# Mutating an antibody against an HMA domain

The target is an HMA (heavy-metal-associated) domain-containing protein, or one domain of it. The binding site spans a helix, the following loop and strand, and a neighbouring loop.

Target sequence: MIRFSVPDMNCGHCTASIEKAIVTIDPHATVTCDLTARSVEVDSALDESALKAAILDAGYGSERQT

Starting antibody Fv: VH: QVQLVQSGAEVKKPGSSVKVSCKASGGTFDNYIVSWVRQAPGQGLEYLGYINPKFDITNYNEKFKGRVTITADKSTSTAYMELSSLRSEDTAVYYCARTSRTSSSSSPRKMVWGQGTMVTVSS VL: DVVMTQSPLSLPVTLGQPASISCRSSQSVLPGGVKIRVNWFQQRPGQSPRRLIYKNSNRASGVPDRFSGSGSGTDFTLKISRVEAEDVGVYYCMQEGLHITTFGQGTKLEIK

Predicted starting complex, target first:
Amino acid sequence: MIRFSVPDMNCGHCTASIEKAIVTIDPHATVTCDLTARSVEVDSALDESALKAAILDAGYGSERQT
Amino acid sequence: QVQLVQSGAEVKKPGSSVKVSCKASGGTFDNYIVSWVRQAPGQGLEYLGYINPKFDITNYNEKFKGRVTITADKSTSTAYMELSSLRSEDTAVYYCARTSRTSSSSSPRKMVWGQGTMVTVSS
Amino acid sequence: DVVMTQSPLSLPVTLGQPASISCRSSQSVLPGGVKIRVNWFQQRPGQSPRRLIYKNSNRASGVPDRFSGSGSGTDFTLKISRVEAEDVGVYYCMQEGLHITTFGQGTKLEIK
Repeated sequence: MIRFSVPDMNCGHCTASIEKAIVTIDPHATVTCDLTARSVEVDSALDESALKAAILDAGYGSERQT
Repeated sequence: QVQLVQSGAEVKKPGSSVKVSCKASGGTFDNYIVSWVRQAPGQGLEYLGYINPKFDITNYNEKFKGRVTITADKSTSTAYMELSSLRSEDTAVYYCARTSRTSSSSSPRKMVWGQGTMVTVSS
Repeated sequence: DVVMTQSPLSLPVTLGQPASISCRSSQSVLPGGVKIRVNWFQQRPGQSPRRLIYKNSNRASGVPDRFSGSGSGTDFTLKISRVEAEDVGVYYCMQEGLHITTFGQGTKLEIK
């Protein structure tokens, strides 16, 4: 489970785009977006750098949270 | 509580097609991946493919490429697997399985299996 | 192409004794640094499969704590600390790849 801060994630279209980008690469990923916290939690076979790249491909910057 | 109910057993001739349905009761379809797995009599499990109904993403085991089609109808919470050009070696029990694509702190990834659908291919 | 190889294929066990089933993958890491995710399933005679373990070592909901999973790299193990009569069935390991899921051949557990 890796958690990202995604400050520009502010609507349902944003969350859907991020989820789609991740599950297109890893169909077995579990993605949970929290619009209040502006955070994305991911359980995936992809590592942190691959997940950040997928979130960026969806149009969003991200930083890993502790 | 979610249950997956599959369509009934089928007897088919070689060269025909079969379409198996898998209906989910209780809960949404949008946050799940639906997988299809088969098991020939006395044999192990074999993966066919999956659908992500929210994004209409499918992927198939290369062994079945060109013969398998997986679809979903979100309005009825039903997934379908169609296998064409049937052969005797396609005789198997076909299972659907549903896995959550999202989790919450109180609802970790759950996997639910359908009851299985026996498909018999014989001349 | 990840091949999952189980051993033993047949496992007779005395009631109350431990059992151990091994599963080996042909690769420790998928292309692109992707880690192997192993699930374990139980299939009782005449029933649908049931997931016991996911992500190598996490017990699924409702699974007794006598079942445990371990392993990393290419070597994965399902253990039953004390075999009970209801544990009879076939056990499968399965890797979840990015595109294709691969099952092991199965291990038939029987009470001797």

All structures and binding effects here are computed, and none has been measured. Antibody residues carry H: (heavy chain) or L: (light chain), while target residues have no prefix. Numbering is sequential along each chain. Each variant is built on and compared with the working design, the best so far.

## L:L98V

L:Leu98 in CDR-L3 rests against Asp26. What does a shorter side chain do?

Result: Predicted binding is about the same. Valine contacts Ile25 instead, apparently an even trade.

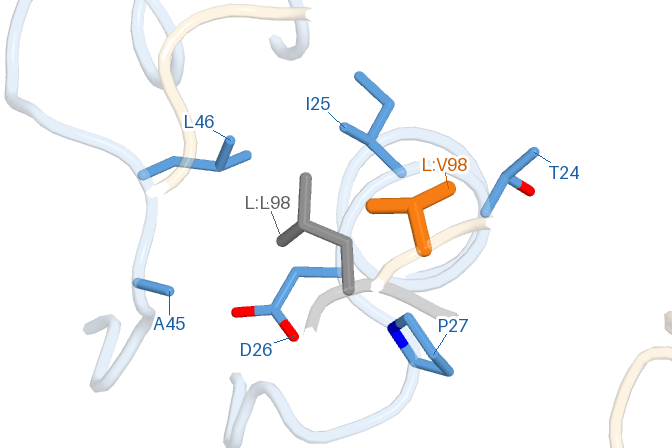
L:L98V near Ile25 and Asp26, with the old side chain gray, the new one orange and target residues blue. Dashes in these pictures mark polar contacts in a single prediction; only those that persist from model to model count as bonds in the text.

## L:V34I

L:Val34 in CDR-L1 lies against Ala45. Does an extra carbon matter?

Result: The score hardly moves. Isoleucine reaches Leu46 as well as Ala45, while H:Arg109 loses its packing against Thr30, perhaps offsetting the gain.

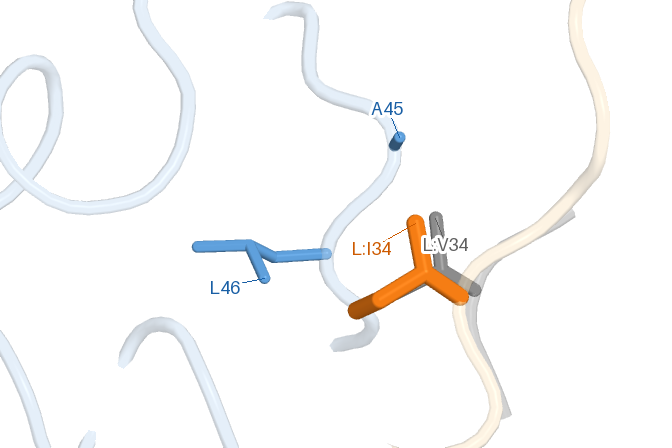
L:V34I beside Ala45 and Leu46.

## L:G97S

L:Gly97 in CDR-L3 only grazes His28. How does serine compare?

Result: The modelled interaction is essentially unchanged. A backbone hydrogen bond to His28 appears without evident benefit, and the starting sequence remains the working design.

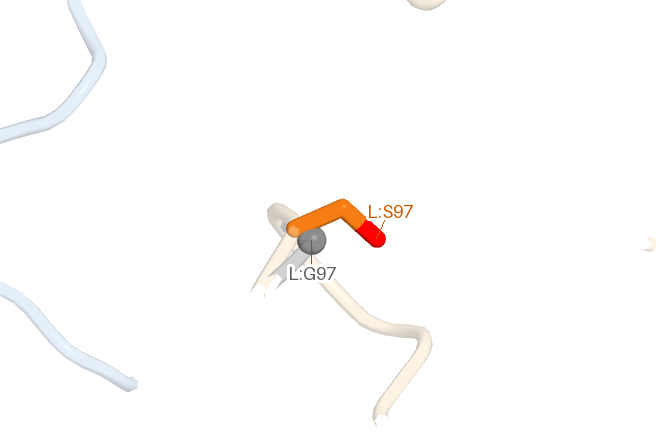
A close-up of L:G97S.

## H:R101L

H:Arg101 in CDR-H3 forms a salt bridge with Glu19 and a backbone-to-backbone hydrogen bond with Val31. What happens with leucine?

Result: The modelled interaction gets stronger, and the mutation is kept. Leucine gives up both bonds and packs against His28. Elsewhere, H:Ile57 meets Thr24, H:Ser103 gains a hydrogen bond to Thr32, and H:Arg109 stops packing against Thr30. The loops may settle more comfortably without arginine's bulky tip.

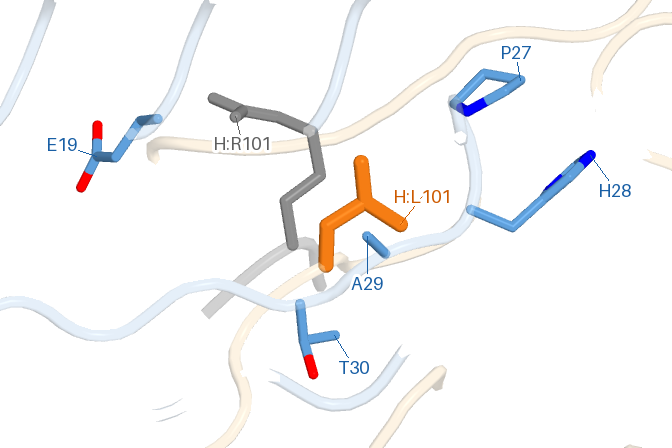
H:R101L with Glu19, His28 and Thr30.

## L:R37G

L:Arg37 in CDR-L1 makes a salt bridge with Asp26 and leans on Ala45. What follows from removing its side chain?

Result: The mutation is predicted to impair binding. Glycine holds no steady contact, suggesting that arginine's reach and charge suit this acidic patch.

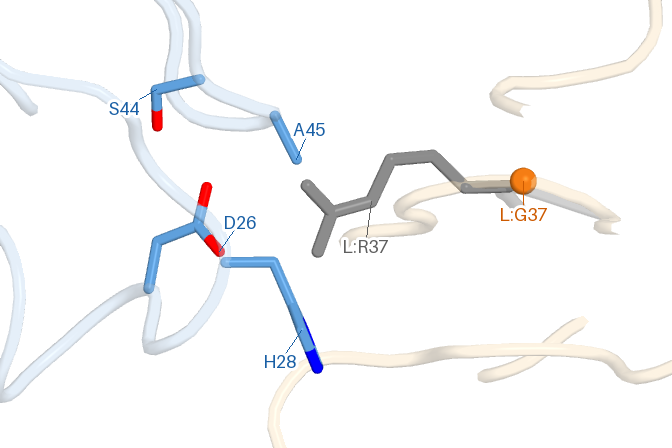
L:R37G near Asp26 and Ala45.

## H:L101K + H:T102S

In CDR-H3, H:Leu101 sits against His28 and H:Thr102 skims Thr30. How do lysine and serine fare?

Result: The variant scores level with the working design and is not kept. Lysine only brushes Glu19, Thr30 and Val31, serine has no stable contact, and the H:Ser103 hydrogen bond to Thr32 disappears. Leucine's earlier advantage may therefore owe more to replacing arginine than to packing against His28.

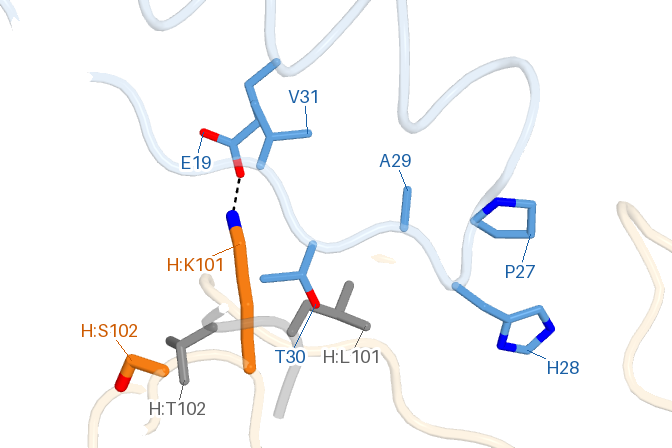
H:L101K + H:T102S with Glu19, His28, Thr30 and Val31.

## H:F55I + L:R37F

H:Phe55 in CDR-H2 lies on helix residues Glu19 and Lys20, while L:Arg37 engages Asp26 and Ala45. What do isoleucine and phenylalanine do in their places?

Result: This variant is far less likely to bind, by the model, and cannot be placed reliably on the target. Losing the ring on the helix and losing the salt bridge could both contribute.

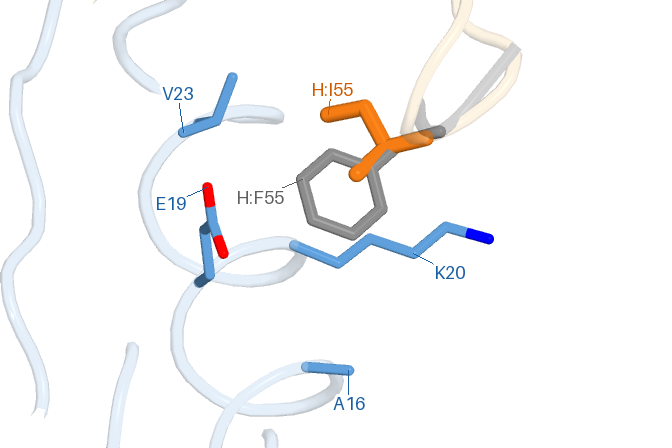
H:F55I with Ala16, Glu19, Lys20 and Val23.

## H:F55E + L:E96L

H:Phe55 covers Glu19 and Lys20, and L:Glu96 in CDR-L3 touches and hydrogen-bonds to His28. What if the first becomes acidic and the second nonpolar?

Result: The modelled interaction gets much weaker, with no trustworthy arrangement of the complex. The new glutamate may repel Glu19, and leucine's side chain cannot hydrogen-bond to His28, but these effects are not separated.

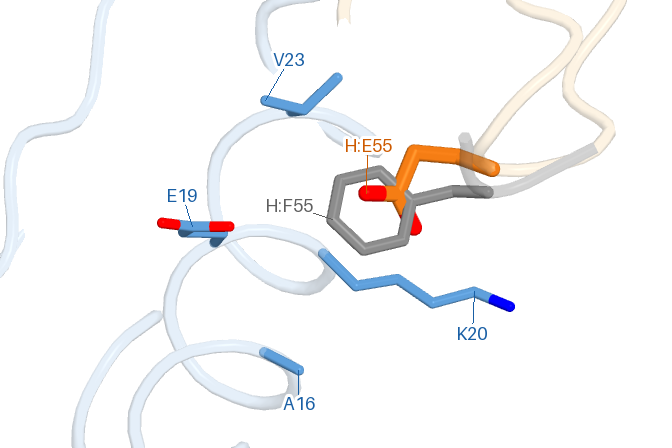
H:F55E beside Glu19 and Lys20.

## H:I57A + H:R109S

H:Ile57 in CDR-H2 rests on Val23 and Thr24, and H:Arg109 in CDR-H3 hydrogen-bonds to the His28 backbone. What does shortening both do?

Result: The pair is far inferior by the score. Neither new residue keeps a steady contact, and H:Ser103 loses its hydrogen bond to Thr32. Both side chains seem too short to reach, though either could account for most of the loss.

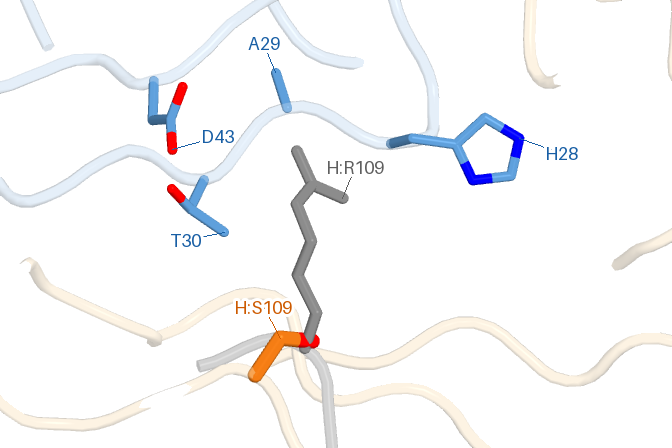
H:R109S near His28, Thr30 and Asp43.

## H:I33L + L:G32L

H:Ile33 in CDR-H1 lightly touches Pro27 and His28, whereas L:Gly32 in CDR-L1 has no lasting contact. What does leucine at both positions do?

Result: Together they are predicted to improve binding, and both enter the working design. H:Leu33 keeps the same faint contacts, L:Leu32 packs against Leu46, and L:Arg37 gains a salt bridge with Asp43. The added hydrophobic and charged contacts may help, but neither mutation can be credited alone.

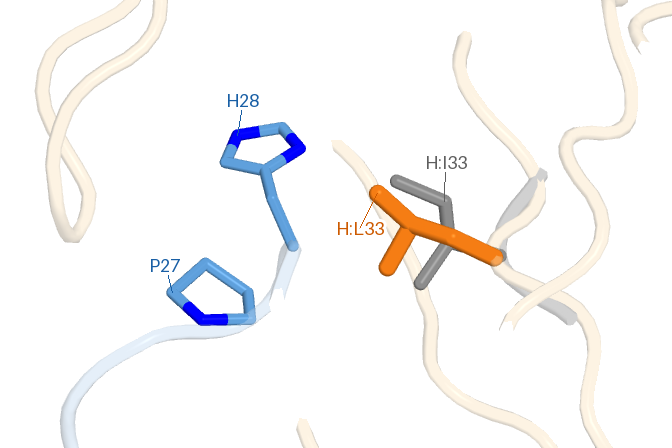
H:I33L beside Pro27 and His28.

## H:N52S + H:S100H

H:Asn52 in CDR-H2 just reaches Val23, as H:Ser100 in CDR-H3 does Thr30. How do serine and histidine compare?

Result: By the model, binding becomes far less likely. Serine still grazes Val23, and histidine finds no steady partner. These small contact changes do not explain so large a loss.

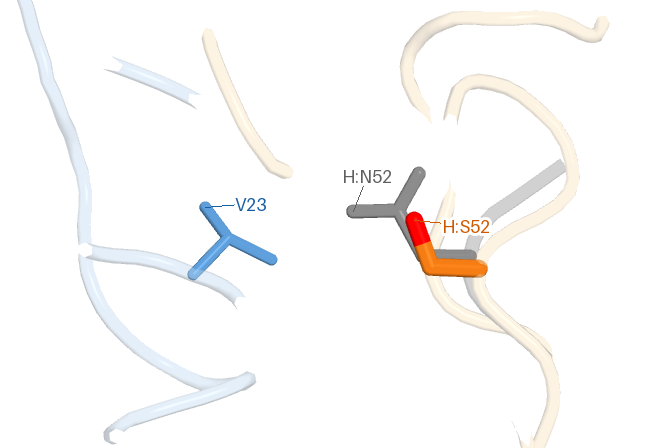
H:N52S beside Val23.

## H:F55G + H:L101W

H:Phe55 now spans Ala16, Glu19, Lys20 and Val23, and H:Leu101 contacts His28. What happens when one loses its side chain and the other grows?

Result: The mutations are predicted to impair binding severely, and no dependable complex emerges. Glycine presumably leaves the helix uncovered, while tryptophan may crowd the area around His28.

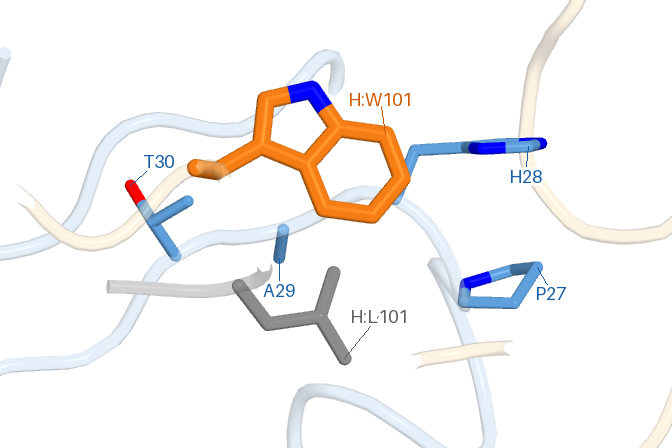
H:L101W, laid onto the earlier design's pose, near Pro27, His28 and Thr30.

## L:L32T

L:Leu32 lies against Leu46. What does the smaller, more polar threonine change?

Result: Predicted binding holds steady, so leucine stays. Threonine makes no stable contact, and L:Val34 leaves Ala45. In possible compensation, backbone hydrogen bonds join L:Gly33 to Asp47 and L:Lys35 to Ala45, and L:Arg37 gains a salt bridge with Asp26.

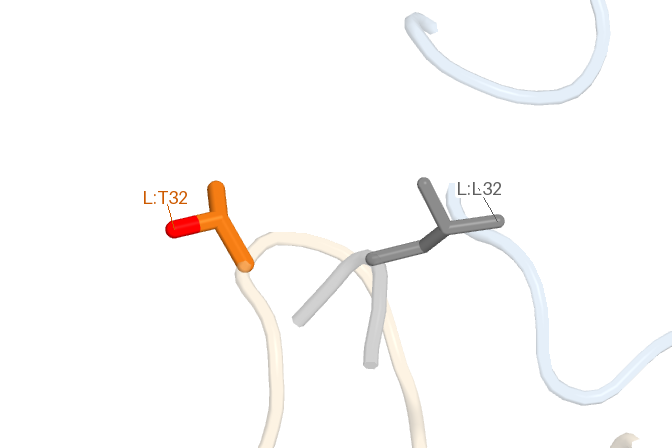
L:L32T, with the old binder laid onto the new pose.

## H:S103T

H:Ser103 in CDR-H3 now only skims Met1, Thr30 and Thr32. What does an added methyl group do?

Result: The score is much the same, and serine is retained. Threonine packs against Met1 and Thr30 and hydrogen-bonds to Thr32, so extra contacts need not mean stronger predicted binding.

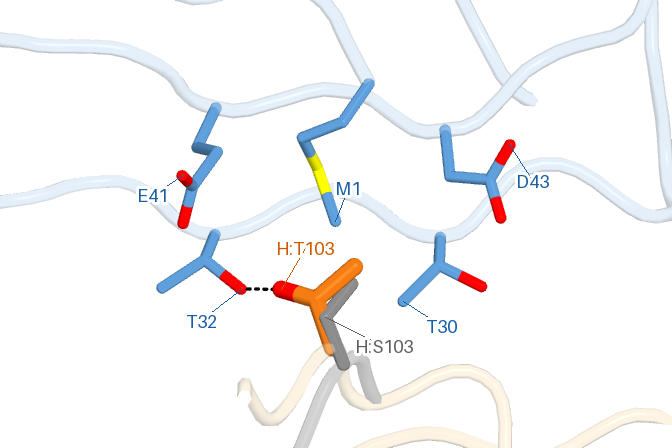
H:S103T with Met1, Thr30 and Thr32.

## L:T101D

L:Thr101 in CDR-L3 makes marginal contact with His28. How does aspartate fare?

Result: The variant is superior by the score and becomes the working design. Aspartate hydrogen-bonds to His28, and the gain probably reflects a carboxylate's suitability as an acceptor for a histidine NH.

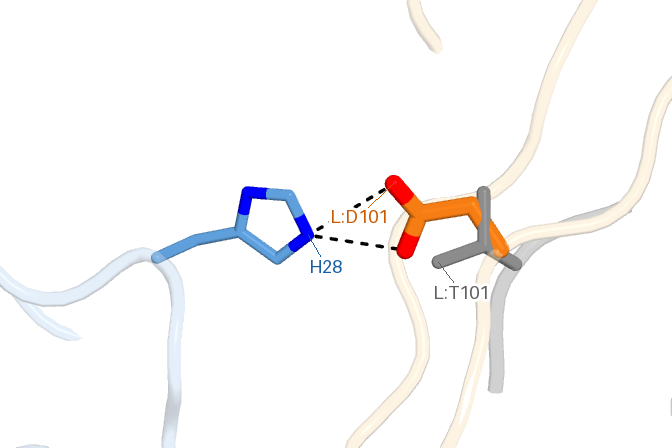
L:T101D beside His28.

## H:I57L

H:Ile57 sits on Val23 and Thr24 near the end of the helix. Does moving its branch point matter?

Result: The modelled interaction stays about as strong, and isoleucine remains. Leucine covers the same residues, suggesting that either nonpolar shape fits.

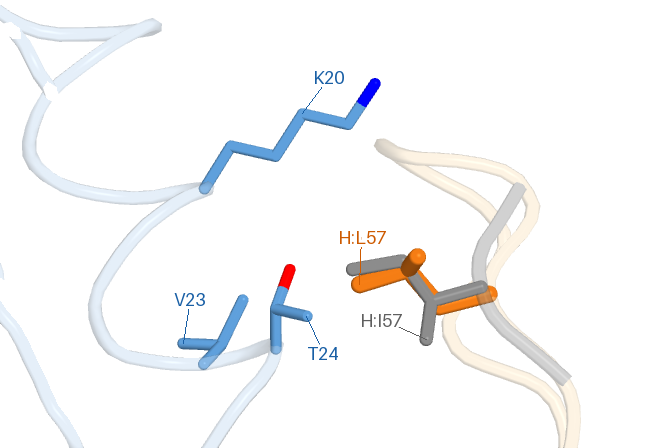
H:I57L with Val23 and Thr24.

## H:Y50I + H:F55M

In CDR-H2, H:Tyr50 lies against Pro27 and H:Phe55 against Ala16, Glu19, Lys20 and Val23. What follows from replacing both aromatic rings?

Result: The modelled interaction gets weaker, and the pair is dropped. Isoleucine still contacts Pro27. Methionine keeps Glu19 and Lys20 and adds a backbone hydrogen bond to Lys20, but loses Ala16 and Val23, while H:Leu101 comes off His28. Reduced coverage of the helix is a plausible cause, although losing tyrosine may also matter.

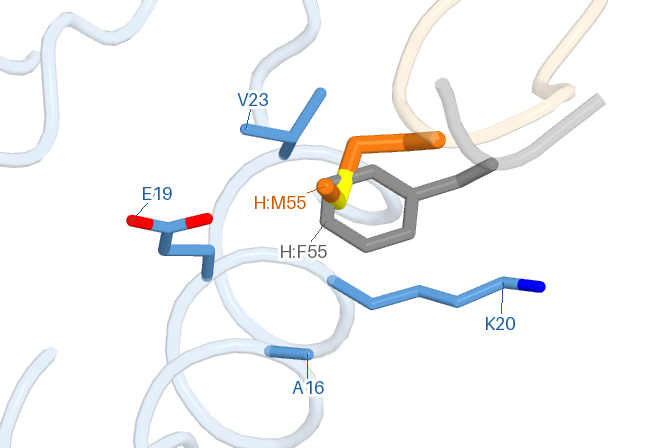
H:F55M with Ala16, Glu19, Lys20 and Val23.

## What this target wants from a binder

The best design carries H:I33L + H:R101L + L:G32L + L:T101D and is far superior to the start by the score.

Final sequence: VH: QVQLVQSGAEVKKPGSSVKVSCKASGGTFDNYLVSWVRQAPGQGLEYLGYINPKFDITNYNEKFKGRVTITADKSTSTAYMELSSLRSEDTAVYYCARTSLTSSSSSPRKMVWGQGTMVTVSS VL: DVVMTQSPLSLPVTLGQPASISCRSSQSVLPLGVKIRVNWFQQRPGQSPRRLIYKNSNRASGVPDRFSGSGSGTDFTLKISRVEAEDVGVYYCMQEGLHIDTFGQGTKLEIK

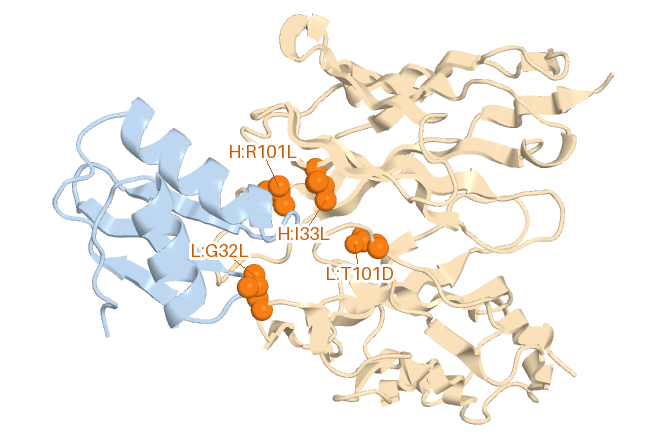
The final complex, target pale blue and binder pale orange, with side chains that differ from the start as orange spheres.

On the helix, the predictions favor broad nonpolar cover: phenylalanine at H:55 and isoleucine or leucine at H:57. Alongside, H:Lys54 and H:Asn31 make polar contacts with Glu19, and H:Tyr50 rests on Pro27.

Around His28, they favor polar partners, with aspartate at L:101 joining L:Glu96 and the long H:Arg109, which reaches the His28 backbone and Asp43. Leucine is preferred to arginine at H:101, though lysine does about as well when paired with H:T102S.

The acidic Asp26 and Asp43 appear to want positive side chains, supplied by L:Arg37 and L:Lys55. Leucines at H:33 and L:32 are favored as a pair, with threonine also tolerated at L:32.

The predictions argue against stripping L:Arg37 of its side chain, shortening H:Ile57 and H:Arg109 together, or combining H:N52S + H:S100H. Replacing H:Phe55 also looks risky: every variant lacking it has weaker predicted binding, although each carries a second mutation.